Mutational analysis of a nanobody designed against a pathogenicity locus protein

The target was the Pathogenicity locus protein from the Terrabacteria group, or possibly one domain of it: MKSELTKIPGIGNNMAEHLIKAGYPTIESLKGKSPDDVYAADCAAQGVIVDRCALYCYRLALHYADHGGQLPPNKQNWWDWKG

The starting binder was a nanobody, numbered sequentially along its chain: QLQLVESGGGLVQAGGSMRLSCAASGSISDDLMGWHRQAPGKQRELVAAIVYDYTAYDDSVKGRFTISRDNTKNTVYLQMNSLKVEDTAVYYCARTTESDGRQWYWGQGTQVTVSS

Backbone model:
């Protein structure tokens, strides 16, 4: 069964498994959280330094979760969340 | 050679505080560093981790423990406040590197005993 997390743009099956293992199994569980904290938790759960593009994906994911699935028109892709 | 040496453990009463230190033999600025603990009869579990300026904590210690590091001294710290009997464990400093992050490298561990 496919995780609801994959509804988030840029979150495929692998990233969804990262989020679940890091303690964020649902879109609801991401609401009000910090993407910096999520990234650190992902690294710790994996026991590796996860690619920094994951942090940008998580910035998008947190905005998505906090705004009912809405993203700014000019920030639809994870690379729009680097800065 | 990479070595991790923990210190600062010991006996403390519940409600007390203790600071653990982990001295590394080389630079830690680009590493994932963490503190894990293993209570008697239990599996080793993550307590806190730090990567760059980002930190993560197990829910059971959030708000009570703080991980930090001093890159100039190649040292990682765990400040433990409001200690509980269930925090009793051997605490291990752990490290992975950016270039080979498949496994944690462990220190020898330091015993923390919290008495009621």
């Amino acid at each position: 069964m496919k995780s609801e997390l994959t509804k988030i743009p840029g979150i495929g099956n692998n990233m969804a498994e990262h989020l679940i293992k890091a303690g964020y199994p649902t879109i609801e569980s991401l609401k009000g959280k910090s993407p910096d904290d999520v990234y650190a938790a992902d690294c710790a759960a994996q026991g590796v330094i996860v690619d920094r593009c994951a942090l940008y994906c998580y910035r998008l994911a947190l905005h998505y979760a906090d705004h009912g699935g809405q993203l700014p028109p000019n920030k639809q892709n994870w690379w729009d969340w680097k800065g | 050679q990479l070595q991790l040496v923990e210190s600062g453990g010991g006996l403390v009463q519940a409600g007390g505080s203790m600071r653990l230190s982990c001295a590394a033999s080389g630079s830690i600025s680009d590493d994932l560093m963490g503190w894990h603990r293993q209570a008697p009869g239990k599996q080793r579990e993550l307590v806190a981790a730090i990567v760059y300026d980002y930190t993560a904590y197990d829910d059971s210690v959030k708000g009570r423990f703080t991980i930090s590091r001093d890159n100039t001294k190649n040292t990682v710290y765990l400040q433990m406040n409001s200690l509980k009997v269930e925090d009793t464990a051997v605490y291990y400093c752990a490290r992975t590197t950016e270039s080979d992050g498949r496994q944690w490298y462990w220190g020898q561990g330091t015993q923390v005993t919290v008495s009621s």

Every structure and binding outcome described here was predicted by computation, and none was measured.

The first candidate, Y52T+A56L, altered the binder's CDR2, where Tyr52 had rested against target Ile49 and Ala56 against target Ala40 and Ala41. With these mutations, the binder was expected to bind far less tightly. No reliable model of the complex emerged, and neither mutation could be blamed alone.

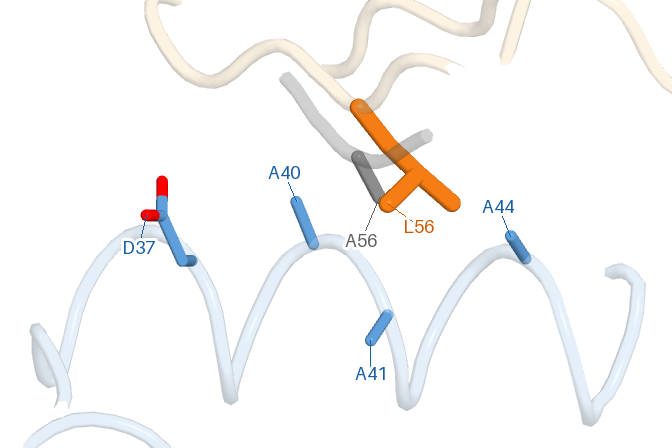
The A56L site with target Asp37, Ala40, Ala41 and Ala44, showing the old side chain in gray, the new in orange and target residues in blue. Dashes in these pictures mark polar contacts in a single prediction; the text follows the consensus of the predictions, so the two can differ.

The CDR3 mutation T96V replaced a threonine that lay against target Gly47. Relative to the starting design, it was predicted to give a better binder, and this candidate became the incumbent, the design carried forward. Val96 only grazed target Gly47, Val48 and Ile49, while binder Val51 and Tyr52 gained contact with target Tyr39 and some packing elsewhere was lost. Exchanging a hydroxyl for a methyl group probably suited this nonpolar target loop.

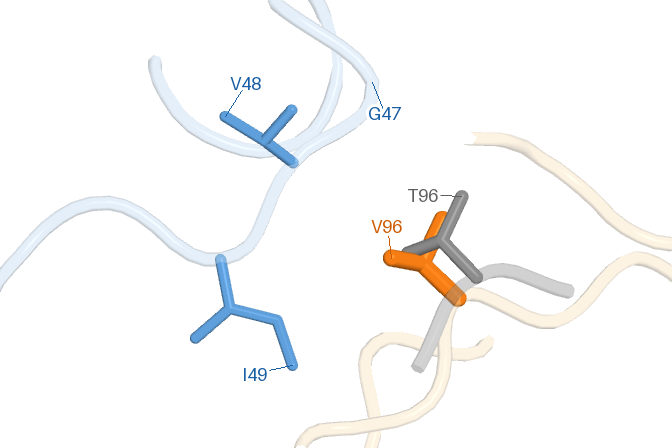
T96V beside target Gly47, Val48 and Ile49.

In CDR3, W104L replaced a tryptophan that contacted target Ala44 and Gly47. The predicted consequence for complex formation was a large loss. The binder could not be placed with confidence, perhaps because leucine could not cover the shallow surface of these small residues as a broad ring did.

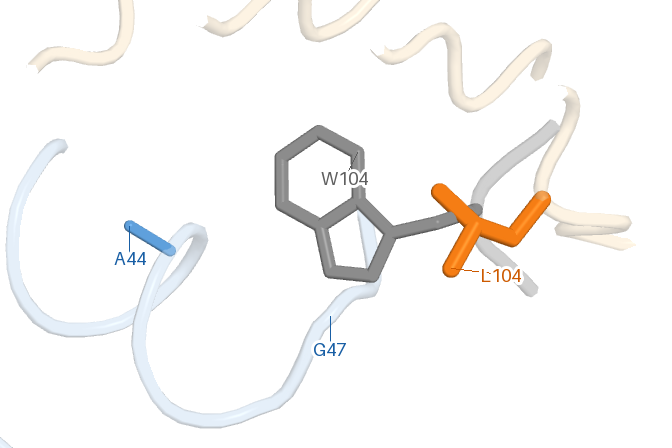
W104L overlaid on the incumbent's pose, with target Ala44 and Gly47.

T55A+Q103Y changed two lightly engaged binder residues, Thr55 in CDR2, near target Asp37 and Ala40, and Gln103 in CDR3, near target Gly47. With this pair, binding was expected to be much weaker. No dependable pose was obtained, so the contacts offered no explanation.

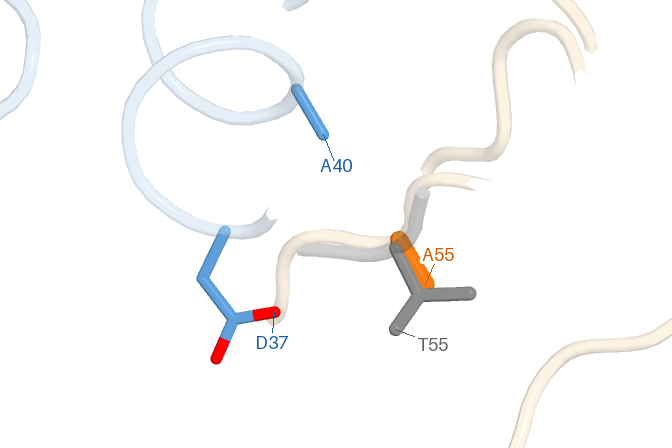
T55A beside target Asp37 and Ala40.

G101Y introduced a ring at a CDR3 glycine that skimmed target Gly47, Val48 and Ile49. Against the incumbent, it was predicted to yield a poorer binder. Tyr101 made only the same faint contacts, and binder Tyr52 lost its packing against target Tyr39, suggesting that the bulk disturbed the fit without adding to it.

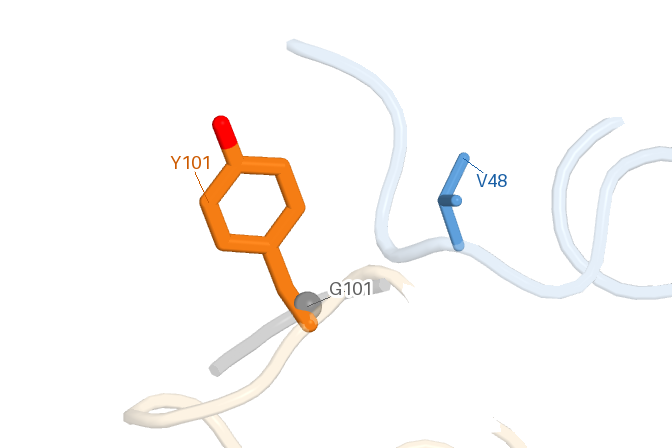
G101Y beside target Val48.

A56W enlarged the CDR2 alanine that sat on target Ala40 and Ala41. Its computed effect on complex formation was negligible, and it was not retained. Trp56 also reached target Ala44, and binder Leu32 regained target Gly47, but binder Val51 and Tyr52 lost packing against target Ala40 and Tyr39, respectively. These changes may have cancelled out.

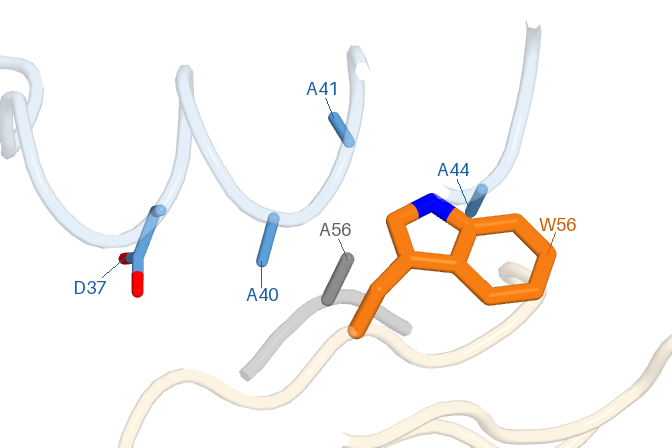
A56W with target Asp37, Ala40, Ala41 and Ala44.

In CDR1, L32W replaced a leucine nestled against target Cys43 and Ile49. With tryptophan there, the binder was expected to bind far less tightly. No convincing complex was found, plausibly because the rigid indole did not fit where the target's helix met its loop.

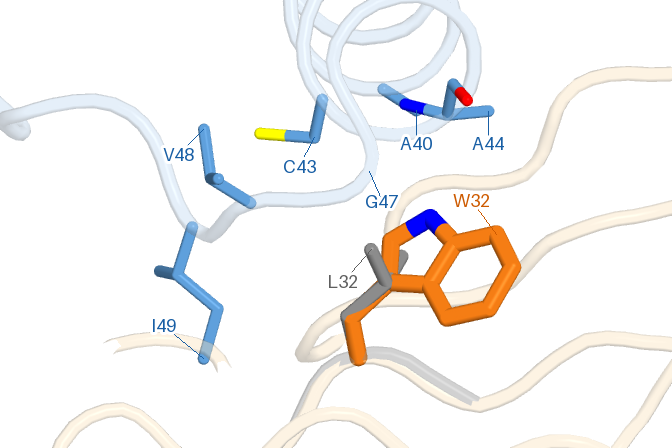
L32W overlaid on the incumbent's pose, with target Ala40, Cys43, Ala44, Gly47, Val48 and Ile49.

Y52A removed a CDR2 ring that, in the incumbent, leaned on target Tyr39 and Arg52. This was predicted to leave a poorer binder. Ala52 kept only a marginal contact with target Arg52, and its methyl group was presumably too short to replace the ring's packing.

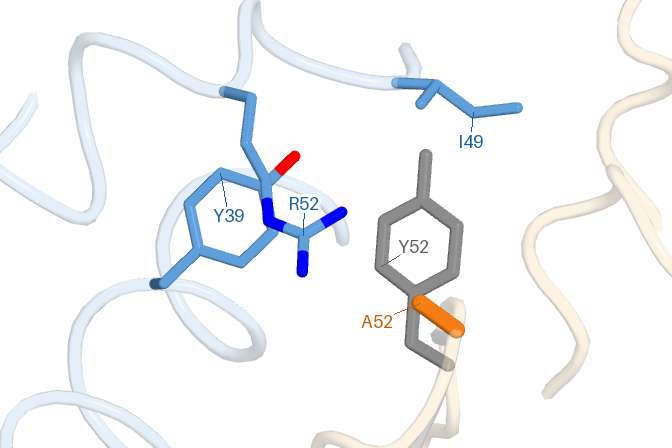
Y52A with target Tyr39, Ile49 and Arg52.

Y52L+G101E replaced the same tyrosine together with the CDR3 glycine that skimmed target Gly47 to Ile49. The modelled consequence for complex formation was a loss. Leu52 scarcely reached target Arg52, and binder Leu32 parted from target Ile49. New packing, including that of Glu101 against target Val48, apparently did not compensate, although the effects of the two mutations could not be separated.

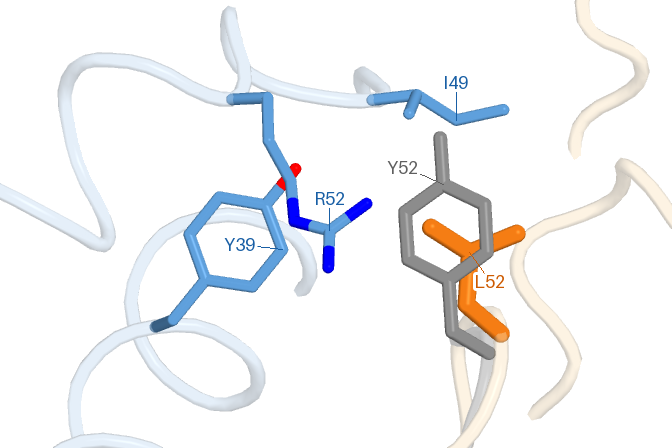
Y52L with target Tyr39, Ile49 and Arg52.

V51I lengthened a CDR2 valine that touched target Tyr39 and Ala40. With isoleucine, the binder was expected to bind more tightly, and the mutation joined T96V in the incumbent. Ile51 kept those contacts and reached target Ile49, while binder Val96 settled against target Val48 and Ile49. The extra carbon probably improved the hydrophobic fit enough to outweigh the loss of binder Tyr52's packing against target Tyr39 and Arg52.

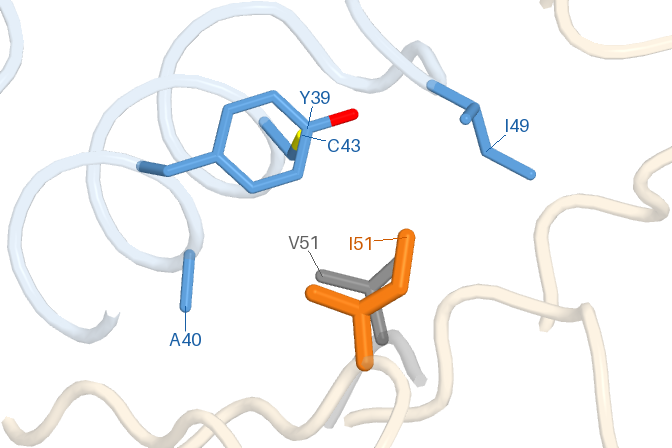
V51I among target Tyr39, Ala40, Cys43 and Ile49.

D30P+L32V altered CDR1, where Asp30 brushed target Ile49 and Leu32 lay against target Cys43 and Ile49. Compared with the incumbent, this was predicted to be a much poorer binder. Its position on the target was unresolved. Proline may have constrained the loop, or valine may have been too short.

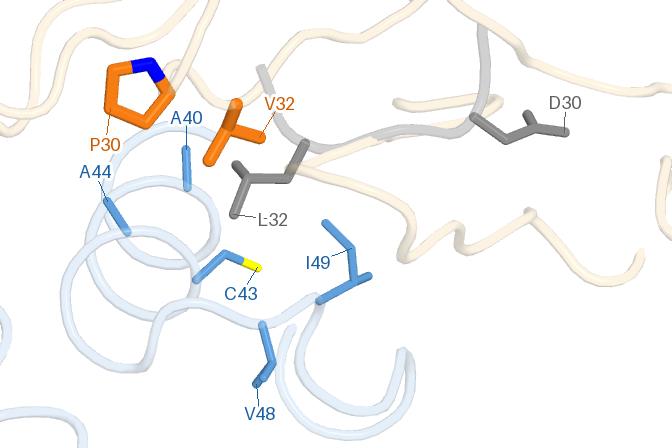
D30P+L32V with target Ala40, Cys43, Ala44, Val48 and Ile49.

L32F exchanged only the leucine that met target Cys43 and Ile49. The predicted result for complex formation was a large loss, with no trustworthy pose. Since phenylalanine is also hydrophobic, the site seemed to discriminate by size and shape.

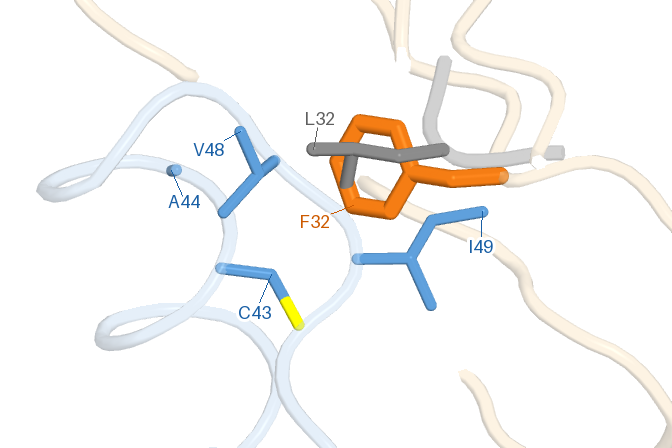
L32F with target Cys43, Ala44, Val48 and Ile49.

W104Y put a smaller aromatic residue in place of the CDR3 tryptophan covering target Ala44 and Gly47. With it, the binder was expected to bind less tightly. Tyr104 still lay on target Gly47 but traded packing against target Ala44 for a hydrogen bond to that residue's backbone. Broad coverage appeared to be worth more than the polar bond, consistent with the larger penalty for leucine.

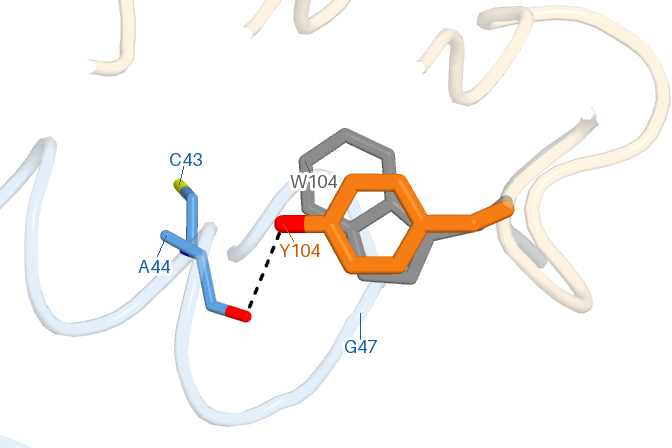
W104Y beside target Cys43, Ala44 and Gly47.

Y54G+Q103G removed two binder side chains. Tyr54 in CDR2 had pressed against target Asp36, Tyr39 and Leu55, and Gln103 in CDR3 had formed a backbone-to-backbone hydrogen bond with target Gly47. Against the incumbent, the pair was predicted to make a far better binder, and both mutations were carried forward. Gly103 kept the bond, which needed no side chain, while Gly54 only grazed target Asp36, Asp37 and Ala40. Binder Tyr52 regained target Arg52, and binder Asp53 packed against target Asp36 despite their like charges. Removing bulk may have let CDR2 settle against the helix, but neither mutation was tested alone.

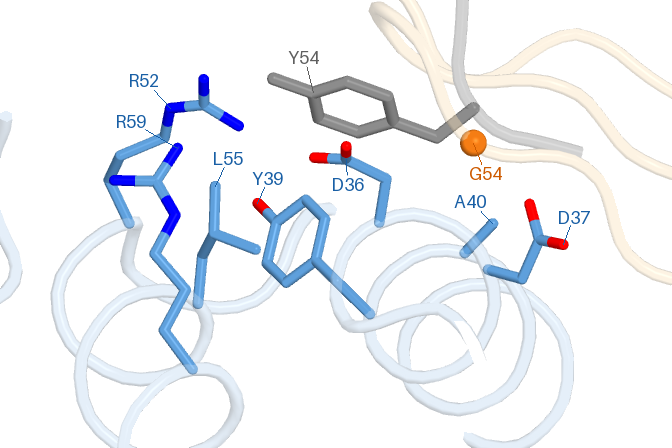
Y54G with target Asp36, Asp37, Tyr39, Ala40, Arg52, Leu55 and Arg59.

G54K placed a long, positive side chain on the CDR2 glycine near target Asp36, Asp37 and Ala40. Its computed consequence for complex formation was a large loss. Lys54 contacted target Asp36, Tyr39 and Leu55, as tyrosine had, while binder Asp53 lost its packing against target Asp36 and binder Thr55 its backbone hydrogen bond to target Asp37. Close approach or glycine's flexibility seemed to matter more than complementing the nearby acids.

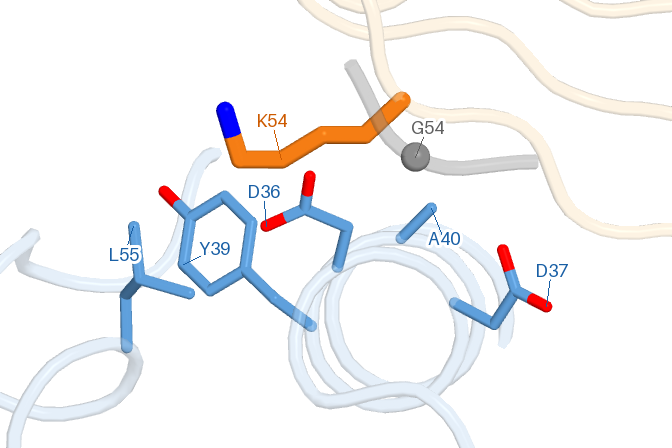
G54K with target Asp36, Asp37, Tyr39, Ala40 and Leu55.

T97L changed a CDR3 threonine in glancing contact with target Ile49. With leucine, the binder was expected to bind about as tightly, and the incumbent stood. Leu97 was no more engaged, suggesting a peripheral position where added hydrophobicity had little to act on.

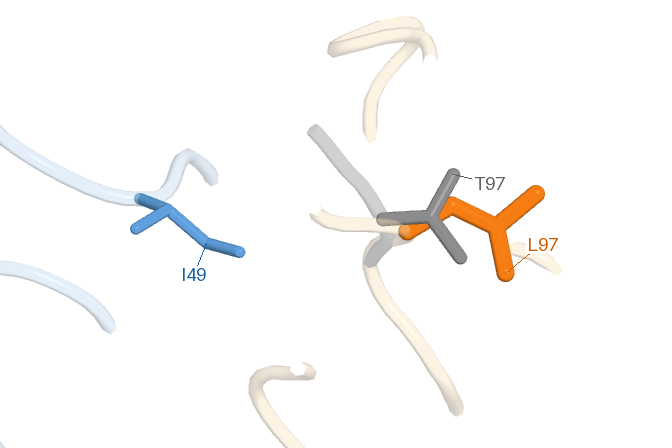
T97L beside target Ile49.

D53K+G54E reversed the charge of the CDR2 aspartate lying against target Asp36 and added an acid at the glycine near target Asp36, Asp37 and Ala40. Relative to the incumbent, a far poorer binder was predicted. Lys53 found no stable partner. Glu54 formed a salt bridge with target Arg52 and packed against target Tyr39 and the like-charged Asp36. Binder Thr55 again lost its hydrogen bond, and binder Val96 its packing against target Val48. Bulk at position 54 was a plausible cause, though either charge change could have contributed.

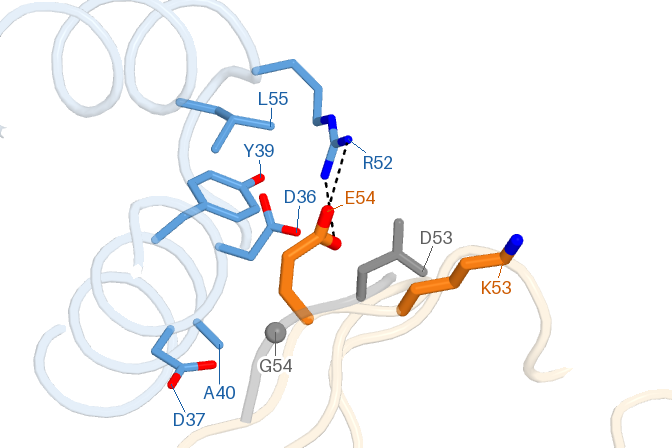
D53K+G54E with target Asp36, Asp37, Tyr39, Ala40, Arg52 and Leu55.

L32T substituted a small polar residue for the CDR1 leucine resting on target Cys43. The predicted effect on complex formation was a large loss. Thr32 made only faint contact with target Cys43, Val48 and Ile49, although binder Val96 gained packing against target Gly47. Threonine probably underfilled a space that the aromatic residues had overfilled.

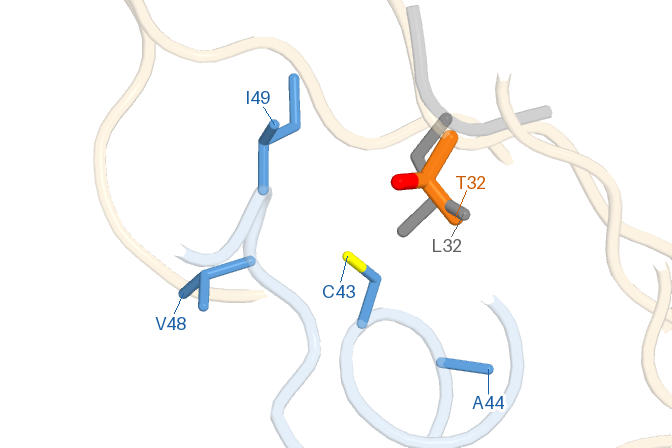
L32T with target Cys43, Ala44, Val48 and Ile49.

The best design overall carried V51I+Y54G+T96V+Q103G, had a confidently modelled interface and was predicted to bind far better than the starting nanobody. Its sequence was: QLQLVESGGGLVQAGGSMRLSCAASGSISDDLMGWHRQAPGKQRELVAAIIYDGTAYDDSVKGRFTISRDNTKNTVYLQMNSLKVEDTAVYYCARVTESDGRGWYWGQGTQVTVSS

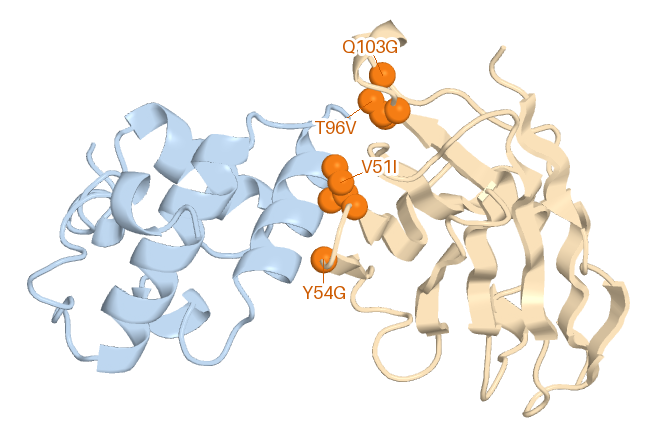
The final complex, with the target in pale blue, the binder in pale orange and side chains that differ from the start as orange spheres.

Taken together, the predictions favored a close, largely hydrophobic fit to the target helix spanning Asp36 to Ala44 and the adjoining loop from Gly47 to Ile49. In the binder, they preferred leucine at position 32 against target Cys43, isoleucine at 51 bridging helix and loop, tyrosine at 52 against target Arg52, valine at 96 against target Val48, and tryptophan at 104 over target Ala44 and Gly47. Alanine sufficed at 56. Backbone hydrogen bonds from binder Thr55 and Gly103 to target Asp37 and Gly47, respectively, completed the interface, with glycine favored at binder position 54. The predictions argued against resizing the binder's Leu32, shrinking its Tyr52 or Trp104, adding a ring at 101, or placing long side chains at 54, even when their charge appeared to complement the target.